# Designing a minibinder against a NERD domain-containing protein

The target is a NERD domain-containing protein from the PVC group.

Target sequence: MPIPLKVEKQLFEFGDRWRSAFKYDGTDFYNKEAKRLGGEVKGKAESARAVDLIGLHEASGLWLLEAKDFRGHRSANKRRIQGEVALEVAVKVRDTVAALVGAARKPVTEFPAGKLMKAFERNRPVTVVLWLEDDTFRDEAKAKHQLSVLNNVLKTQLAWLNARTLVLSSAVPNRINDLVVSNLPGAGR

Starting binder sequence: SRDEVLDAIYASFIRSLRRINRQYHRELAAIEARGGSLGDLFALNLKISAKTLRALQTFERARRANQ

A model of the two together, with the target as the first chain:
């Protein structure tokens, strides 16, 4: 039975080879503790960022997944699609990794913090996924090019983590280790 | 005690992360205020990520020494 997780207008179905999969930014740990790692600027508390989903795959280890859906937001996201979205994801990954290291010391019960940290410590590449939907992705070749550009930025920004990076969309065929991503009703409109 | 040492190590790690994130937000705001480029943002993220990695490594070493 796949584990179904909803993010925005998308459904992520994690198959039987996933030992764990959960919506990290919906956990009490993130919302009540990890957010406070963001610090304060000009007297205003800033929240530490978080990826949408975390998964632990039996073969490929730790996965951090972010979904972004820009459809219906014409020119407002031009700079983001050109590169800023990859920076946003890199920040979310950095803050998430730091928080997970902290979680391994605490008695966190919402998710297997110790197993996640063990998978990270095995010097295996962490896999980072940006799942991206945009109205300009009508043409597969054009979408493939833009996804590749963003992947290059993300890979560079996450080199400190030795991350394996995947920037994906429904507009370009892909195969992911026992993971199916589909649009929910109303997606794109 | 060992638990008290590990708790102190975690507290130090948390303080380091908060300090690094304050620097990130301050420098991000400065770049945005002057209309900085994507290149400026790239460079900032790489710098802050390097600092975060060092904090993680320091924490890991201290934790392992007190396991």
């Amino acid at each position: 039975m796949p584990i179904p997780l909803k993010v925005e207008k998308q459904l992520f179905e994690f198959g039987d080879r996933w030992r764990s999969a959960f919506k990290y930014d919906g956990t009490d740990f993130y919302n009540k503790e990890a957010k406070r790692l963001g610090g304060e600027v000009k007297g205003k508390a800033e929240s530490a960022r978080a990826v949408d989903l975390i998964g632990l795959h039996e073969a490929s280890g730790l996965w951090l997944l972010e979904a972004k859906d820009f459809r219906g937001h014409r020119s407002a996201n031009k700079r983001r699609i050109q590169g800023e979205v990859a920076l946003e994801v890199a920040v979310k990954v950095r803050d998430t990794v730091a928080a997970l290291v902290g979680a391994a010391r605490k008695p966190v019960t919402e998710f297997p913090a110790g197993k996640l940290m063990k998978a990270f410590e095995r010097n295996r590449p962490v896999t980072v996924v940006l799942w991206l939907e945009d109205d300009t992705f009508r043409d597969e070749a054009k979408a493939k090019h833009q996804l590749s550009v963003l992947n290059n930025v993300l890979k560079t920004q996450l080199a400190w983590l030795n991350a394996r990076t995947l920037v994906l969309s429904s507009a370009v065929p892909n195969r992911i280790n026992d993971l199916v991503v589909s649009n929910l009703p109303g997606a794109g409109r | 005690s060992r638990d008290e040492v590990l708790d102190a190590i975690y507290a130090s790690f948390i303080r380091s992360l908060r300090r690094i994130n304050r620097q990130y937000h301050r420098e991000l705001a400065a770049i945005e205020a002057r209309g900085g480029s994507l290149g400026d943002l790239f460079a900032l993220n790489l710098k802050i990520s390097a600092k975060t990695l060092r904090a993680l490594q320091t924490f890991e070493r201290a934790r392992r020494a007190n396991q």

Every structure and outcome here is a computed prediction, and no binding was measured.

## 1. Mutant Q67R

Problem: How would Q67R, at the binder's C-terminus, change the interaction with the target?

Solution: It is predicted to strengthen it. Neither glutamine nor arginine holds a steady contact with the target, so the contacts do not explain the gain. This mutant replaces the starting design as the incumbent, the best design so far.

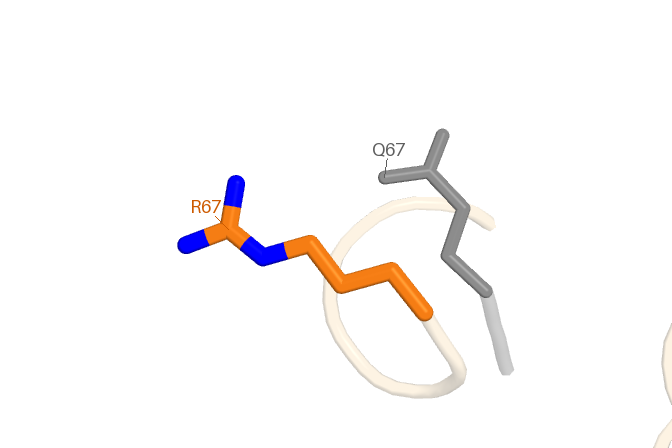
Q67R has no target residue near enough to draw; close-ups show old side chains in gray, new ones in orange and target residues in blue. Only one of the repeated predictions is pictured each time, with dashes for its possible hydrogen bonds; only those that persist from model to model count as bonds in the text.

## 2. Mutant Y10D/T52E

Problem: With Y10D/T52E, one substitution in each helix, does the binder become less sticky toward the target?

Solution: Yes, far less sticky in the prediction, and the mutant cannot be placed reliably on the target. In the incumbent, Y10 lies against the target's G102, R105 and K106, and T52 against its R94. Acids might seem to suit these basic neighbours, but they may sacrifice packing and are costly to bury. Neither substitution can be blamed individually, and both are dropped.

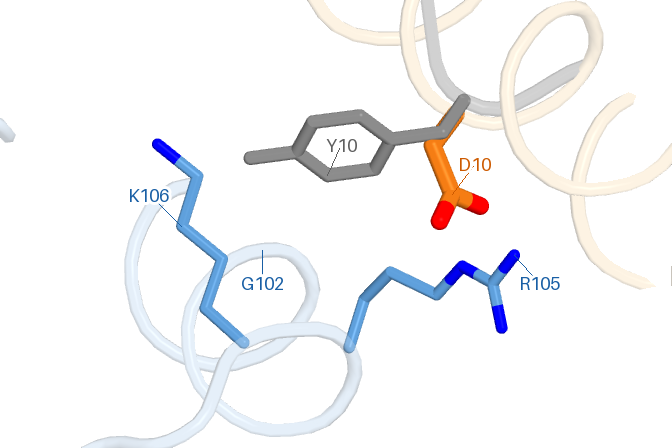
Y10D, overlaid on the earlier design's pose, with target G102, R105 and K106.

## 3. Mutant E60F

Problem: Does E60F, in helix 2, leave the binder's affinity intact?

Solution: Predicted affinity actually increases. The glutamate sits near the like-charged target E121, whereas phenylalanine nestles against target V101, M117, F120 and E121. Trading repulsion for contact with a largely hydrophobic patch probably explains the gain. The backbone of binder D3 also gains a hydrogen bond to target R105. E60F joins the incumbent.

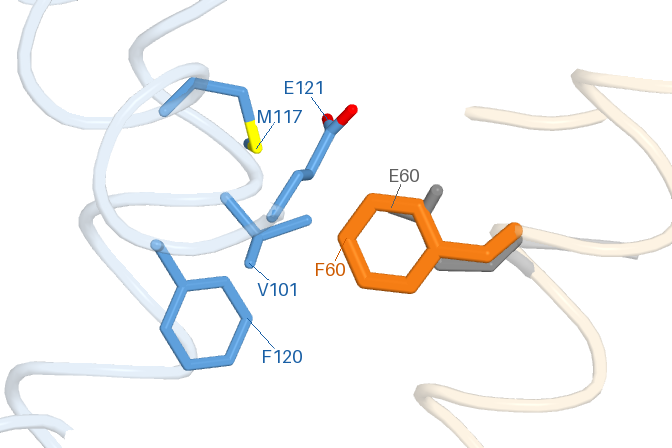
E60F with target V101, M117, F120 and E121.

## 4. Mutant R63K

Problem: How would R63K, near the end of helix 2, change the interaction?

Solution: It likely would not change it, according to the prediction. Lysine preserves arginine's salt bridge to target E121, so either long, positive side chain seems to serve. The incumbent keeps R63.

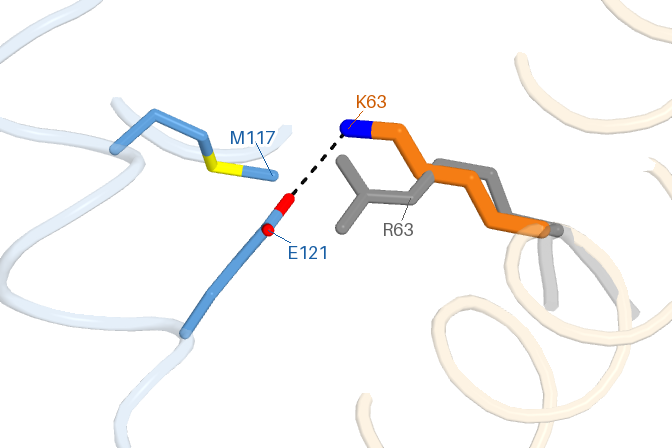
R63K with target M117 and E121.

## 5. Mutant L46I

Problem: Does L46I, in helix 2, make the binder less sticky?

Solution: No, it is modelled as about equally sticky. Both isomers rest against target Q157, suggesting that this contact tolerates a change in branching. The incumbent keeps L46.

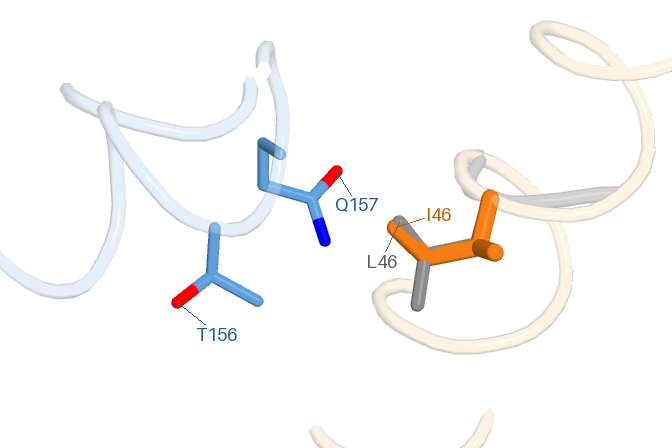
L46I with target T156 and Q157.

## 6. Mutant F13N

Problem: Does affinity survive F13N, in helix 1?

Solution: No, predicted affinity drops sharply. Phenylalanine packs against target V101, which asparagine only grazes, and the backbone of binder N45 loses a hydrogen bond to target R94. A short, polar side chain probably leaves this hydrophobic spot poorly covered. The substitution is discarded.

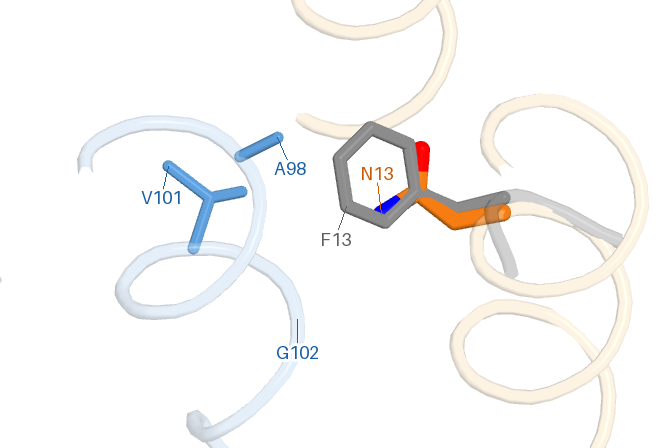
F13N with target A98, V101 and G102.

## 7. Mutant L6E

Problem: What would L6E, early in helix 1, do to the interaction?

Solution: It is expected to make little difference. Glutamate leans on target R105 as leucine does, without forming a salt bridge. An opposite charge nearby does not guarantee a gain, and the incumbent keeps L6.

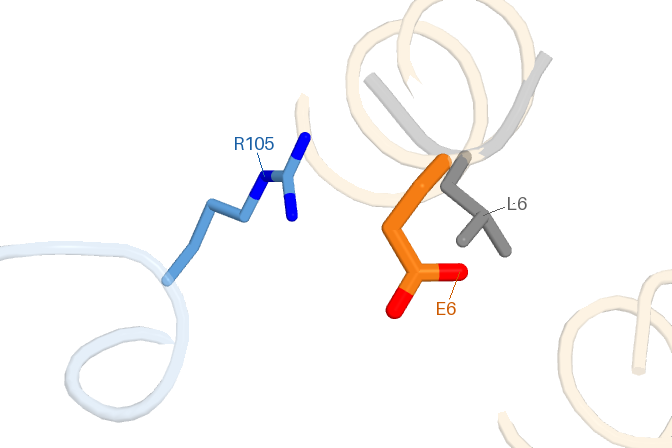
L6E with target R105.

## 8. Mutant R22Y/S49Y

Problem: With R22Y in helix 1 and S49Y in helix 2, does the binder become less sticky?

Solution: Yes, it is predicted to be much less sticky. Position 22 shifts from the target's loop residues G39 and E40 to its V41. S49 touches target W160 and hydrogen-bonds to R94; Y49 reaches target A90, R94, Q157 and W160, with hydrogen bonds to Q157 and the V91 backbone.

Despite these and other new contacts, binder R18 lets go of target R36 and L37, and binder L41 leaves target L87. The rings may disturb the fit of the helices, though neither is tested alone. The incumbent stands.

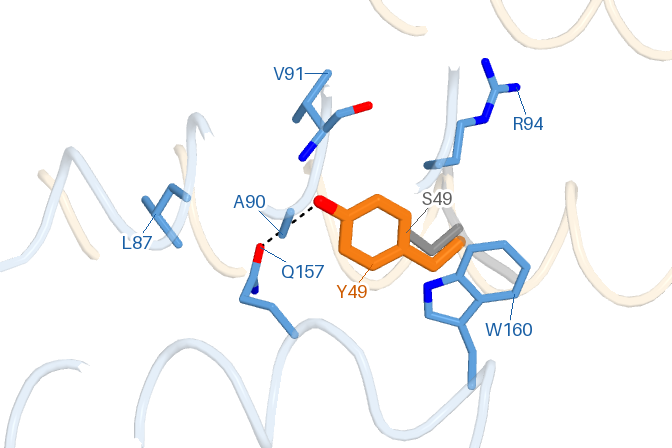
S49Y with target L87, A90, V91, R94, Q157 and W160.

## 9. Mutant R63Y

Problem: Does R63Y, in helix 2, leave affinity intact?

Solution: Yes, computed affinity is essentially intact. Tyrosine gives up the salt bridge to target E121 and settles against target M117. Binder R64 takes over the bridge, while F59 and F42 add packing, which may offset the loss. The incumbent is unchanged.

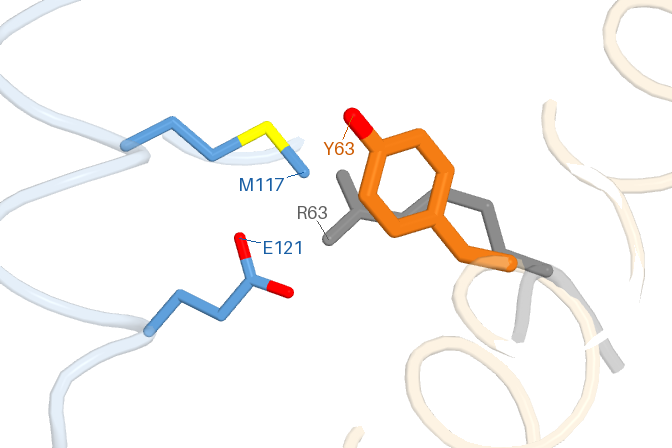
R63Y with target M117 and E121.

## 10. Mutant N21E

Problem: How would N21E, in helix 1, change the interaction?

Solution: It would weaken it greatly, by prediction. Asparagine hydrogen-bonds to the backbone of target L37. Glutamate still touches target G38, but loses that bond and brings its charge close to target D95. Binder R18 also loses its bond to the target's R36 backbone. Repulsion with no compensating partner is a plausible cause, and N21 stays.

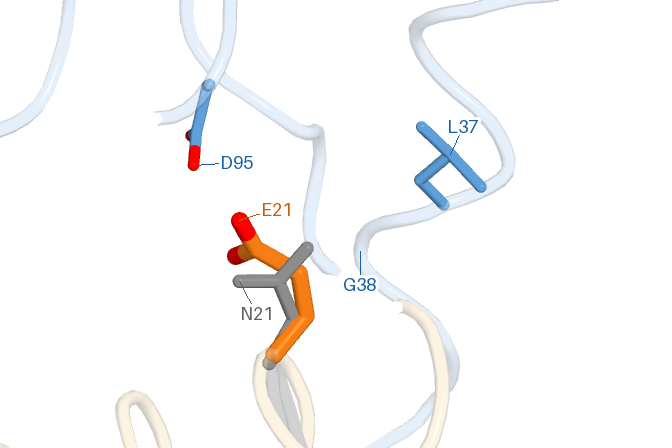
N21E with target L37, G38 and D95.

## 11. Mutant F13Y/S49A

Problem: Does the binder lose stickiness with F13Y in helix 1 and S49A in helix 2?

Solution: No, it is predicted to become stickier. Y13 retains the ring's contact with target V101 and adds a hydrogen bond to the target's A98 backbone, plausibly through its hydroxyl. A49, small and helix-friendly, stays against target W160 but gives up serine's bond to target R94.

Nearby, binder F42 gains packing with target T156 and Q157, binder N45 trades a bond to target R94 for one to the L87 backbone, and binder L41 leaves target L87. The credit cannot be divided between the substitutions, and both enter the incumbent.

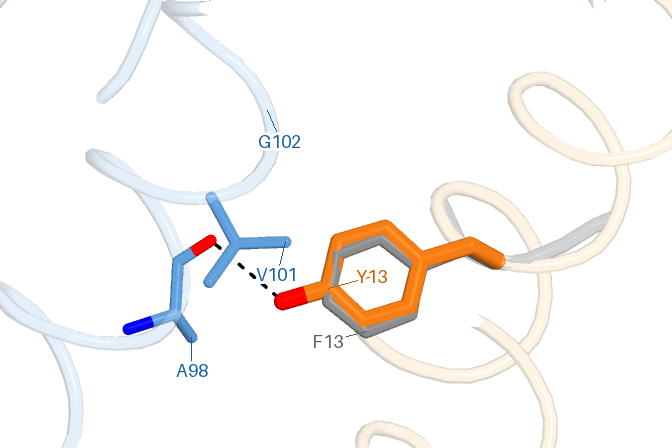
F13Y with target A98, V101 and G102.

## 12. Mutant T52V/R63Y

Problem: Is affinity preserved with T52V/R63Y, both in helix 2?

Solution: Yes, modelled affinity is about the same. Valine, similar in shape to threonine, keeps the contact with target R94 and adds W160. Y63 exchanges the salt bridge for packing against target M117 and E121. Binder F59 and R64 gain contacts while L17 and R22 lose some, so the changes may balance. Neither substitution is kept.

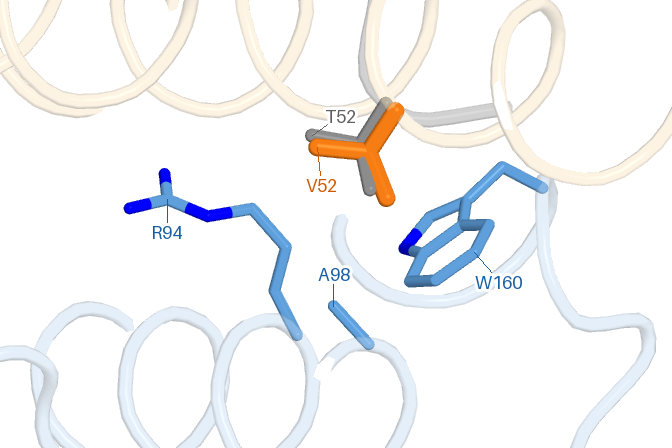
T52V with target R94, A98 and W160.

## 13. Mutant Y13N

Problem: What would Y13N, in helix 1, do to the interaction?

Solution: It is predicted to weaken it severely. Both the packing against target V101 and the bond to the target's A98 backbone disappear, leaving asparagine without a lasting contact. Together with F13N, this suggests that the position needs a ring's bulk and reach. The incumbent keeps Y13.

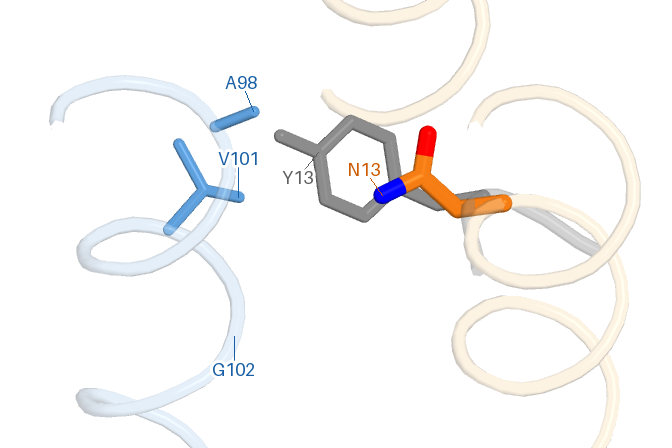
Y13N with target A98, V101 and G102.

## 14. Mutant N21D

Problem: With N21D, in helix 1, does the binder become less sticky?

Solution: No, it is about equally sticky in the prediction. Like glutamate, aspartate loses the bond to the target's L37 backbone and sits near target D95, so those changes alone seem insufficient to explain N21E. The shorter acid, however, forms a salt bridge with target R94 and a hydrogen bond to the target's G39 backbone, which probably compensate. The incumbent keeps N21.

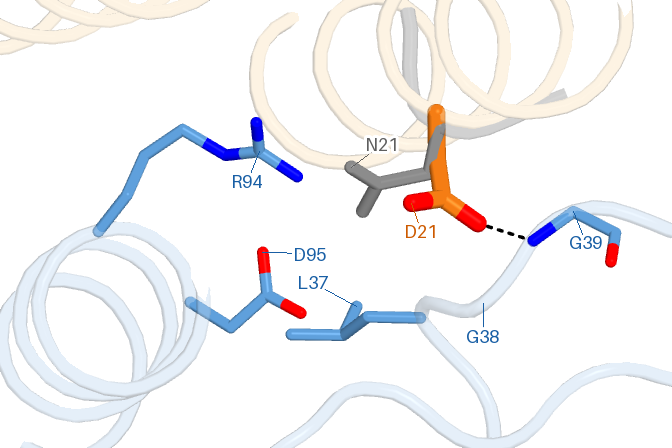
N21D with target L37, G38, G39, R94 and D95.

## 15. Mutant N45D

Problem: Does N45D, in helix 2, leave affinity intact?

Solution: No, predicted affinity falls steeply. Asparagine hydrogen-bonds to target Q157 and the target's L87 backbone. Aspartate keeps the Q157 bond and gains a salt bridge to target R94, but now merely touches L87. Binder F42 also loses target T156, and binder R22 loses target G39. A carboxylate cannot donate a hydrogen bond as an amide does, and burying it may cost more than the bridge repays. The incumbent stands.

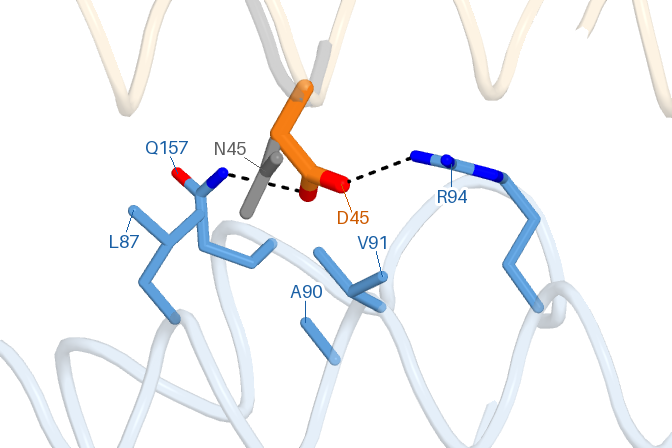
N45D with target L87, A90, V91, R94 and Q157.

## What the target wants

The best design overall is F13Y/S49A/E60F/Q67R. It is predicted to bind far better than the starting design, with a confidently modelled interface.

Final binder sequence: SRDEVLDAIYASYIRSLRRINRQYHRELAAIEARGGSLGDLFALNLKIAAKTLRALQTFFRARRANR

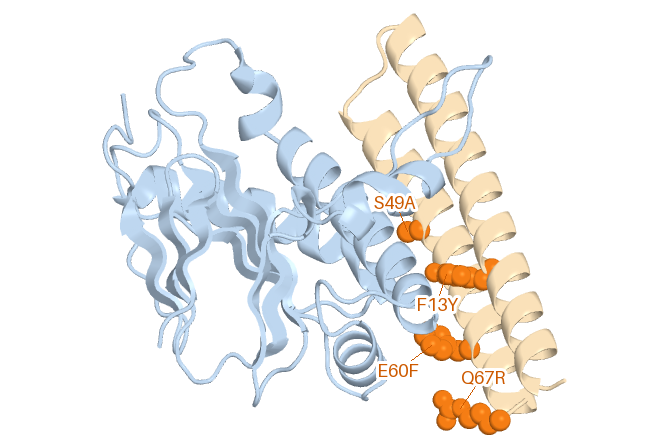
The final complex, with the target in pale blue, the binder in pale orange and side chains that differ from the start as orange spheres.

The predictions favor aromatic side chains around target V101: a ring at binder position 13, and phenylalanine at 60, where it also covers target M117 and F120. Binder Y10 packs against target G102, R105 and K106, while binder F42, L53 and L56 supply nonpolar contacts on the target helix bearing Q157 and W160. The favored design has a small residue at 49, though that choice is never tested alone, and arginine at 67, for reasons the contacts do not reveal.

Among the binder's polar positions, the predictions favor asparagine at 45 and accept asparagine or aspartate at 21. Positions 6, 46 and 63 tolerate the alternatives tried. They disfavor asparagine at 13, glutamate at 21 or 60, aspartate at 45, and the pairs Y10D/T52E and R22Y/S49Y. On this target, extra contacts or a new salt bridge seem worth little if they disrupt the surrounding fit.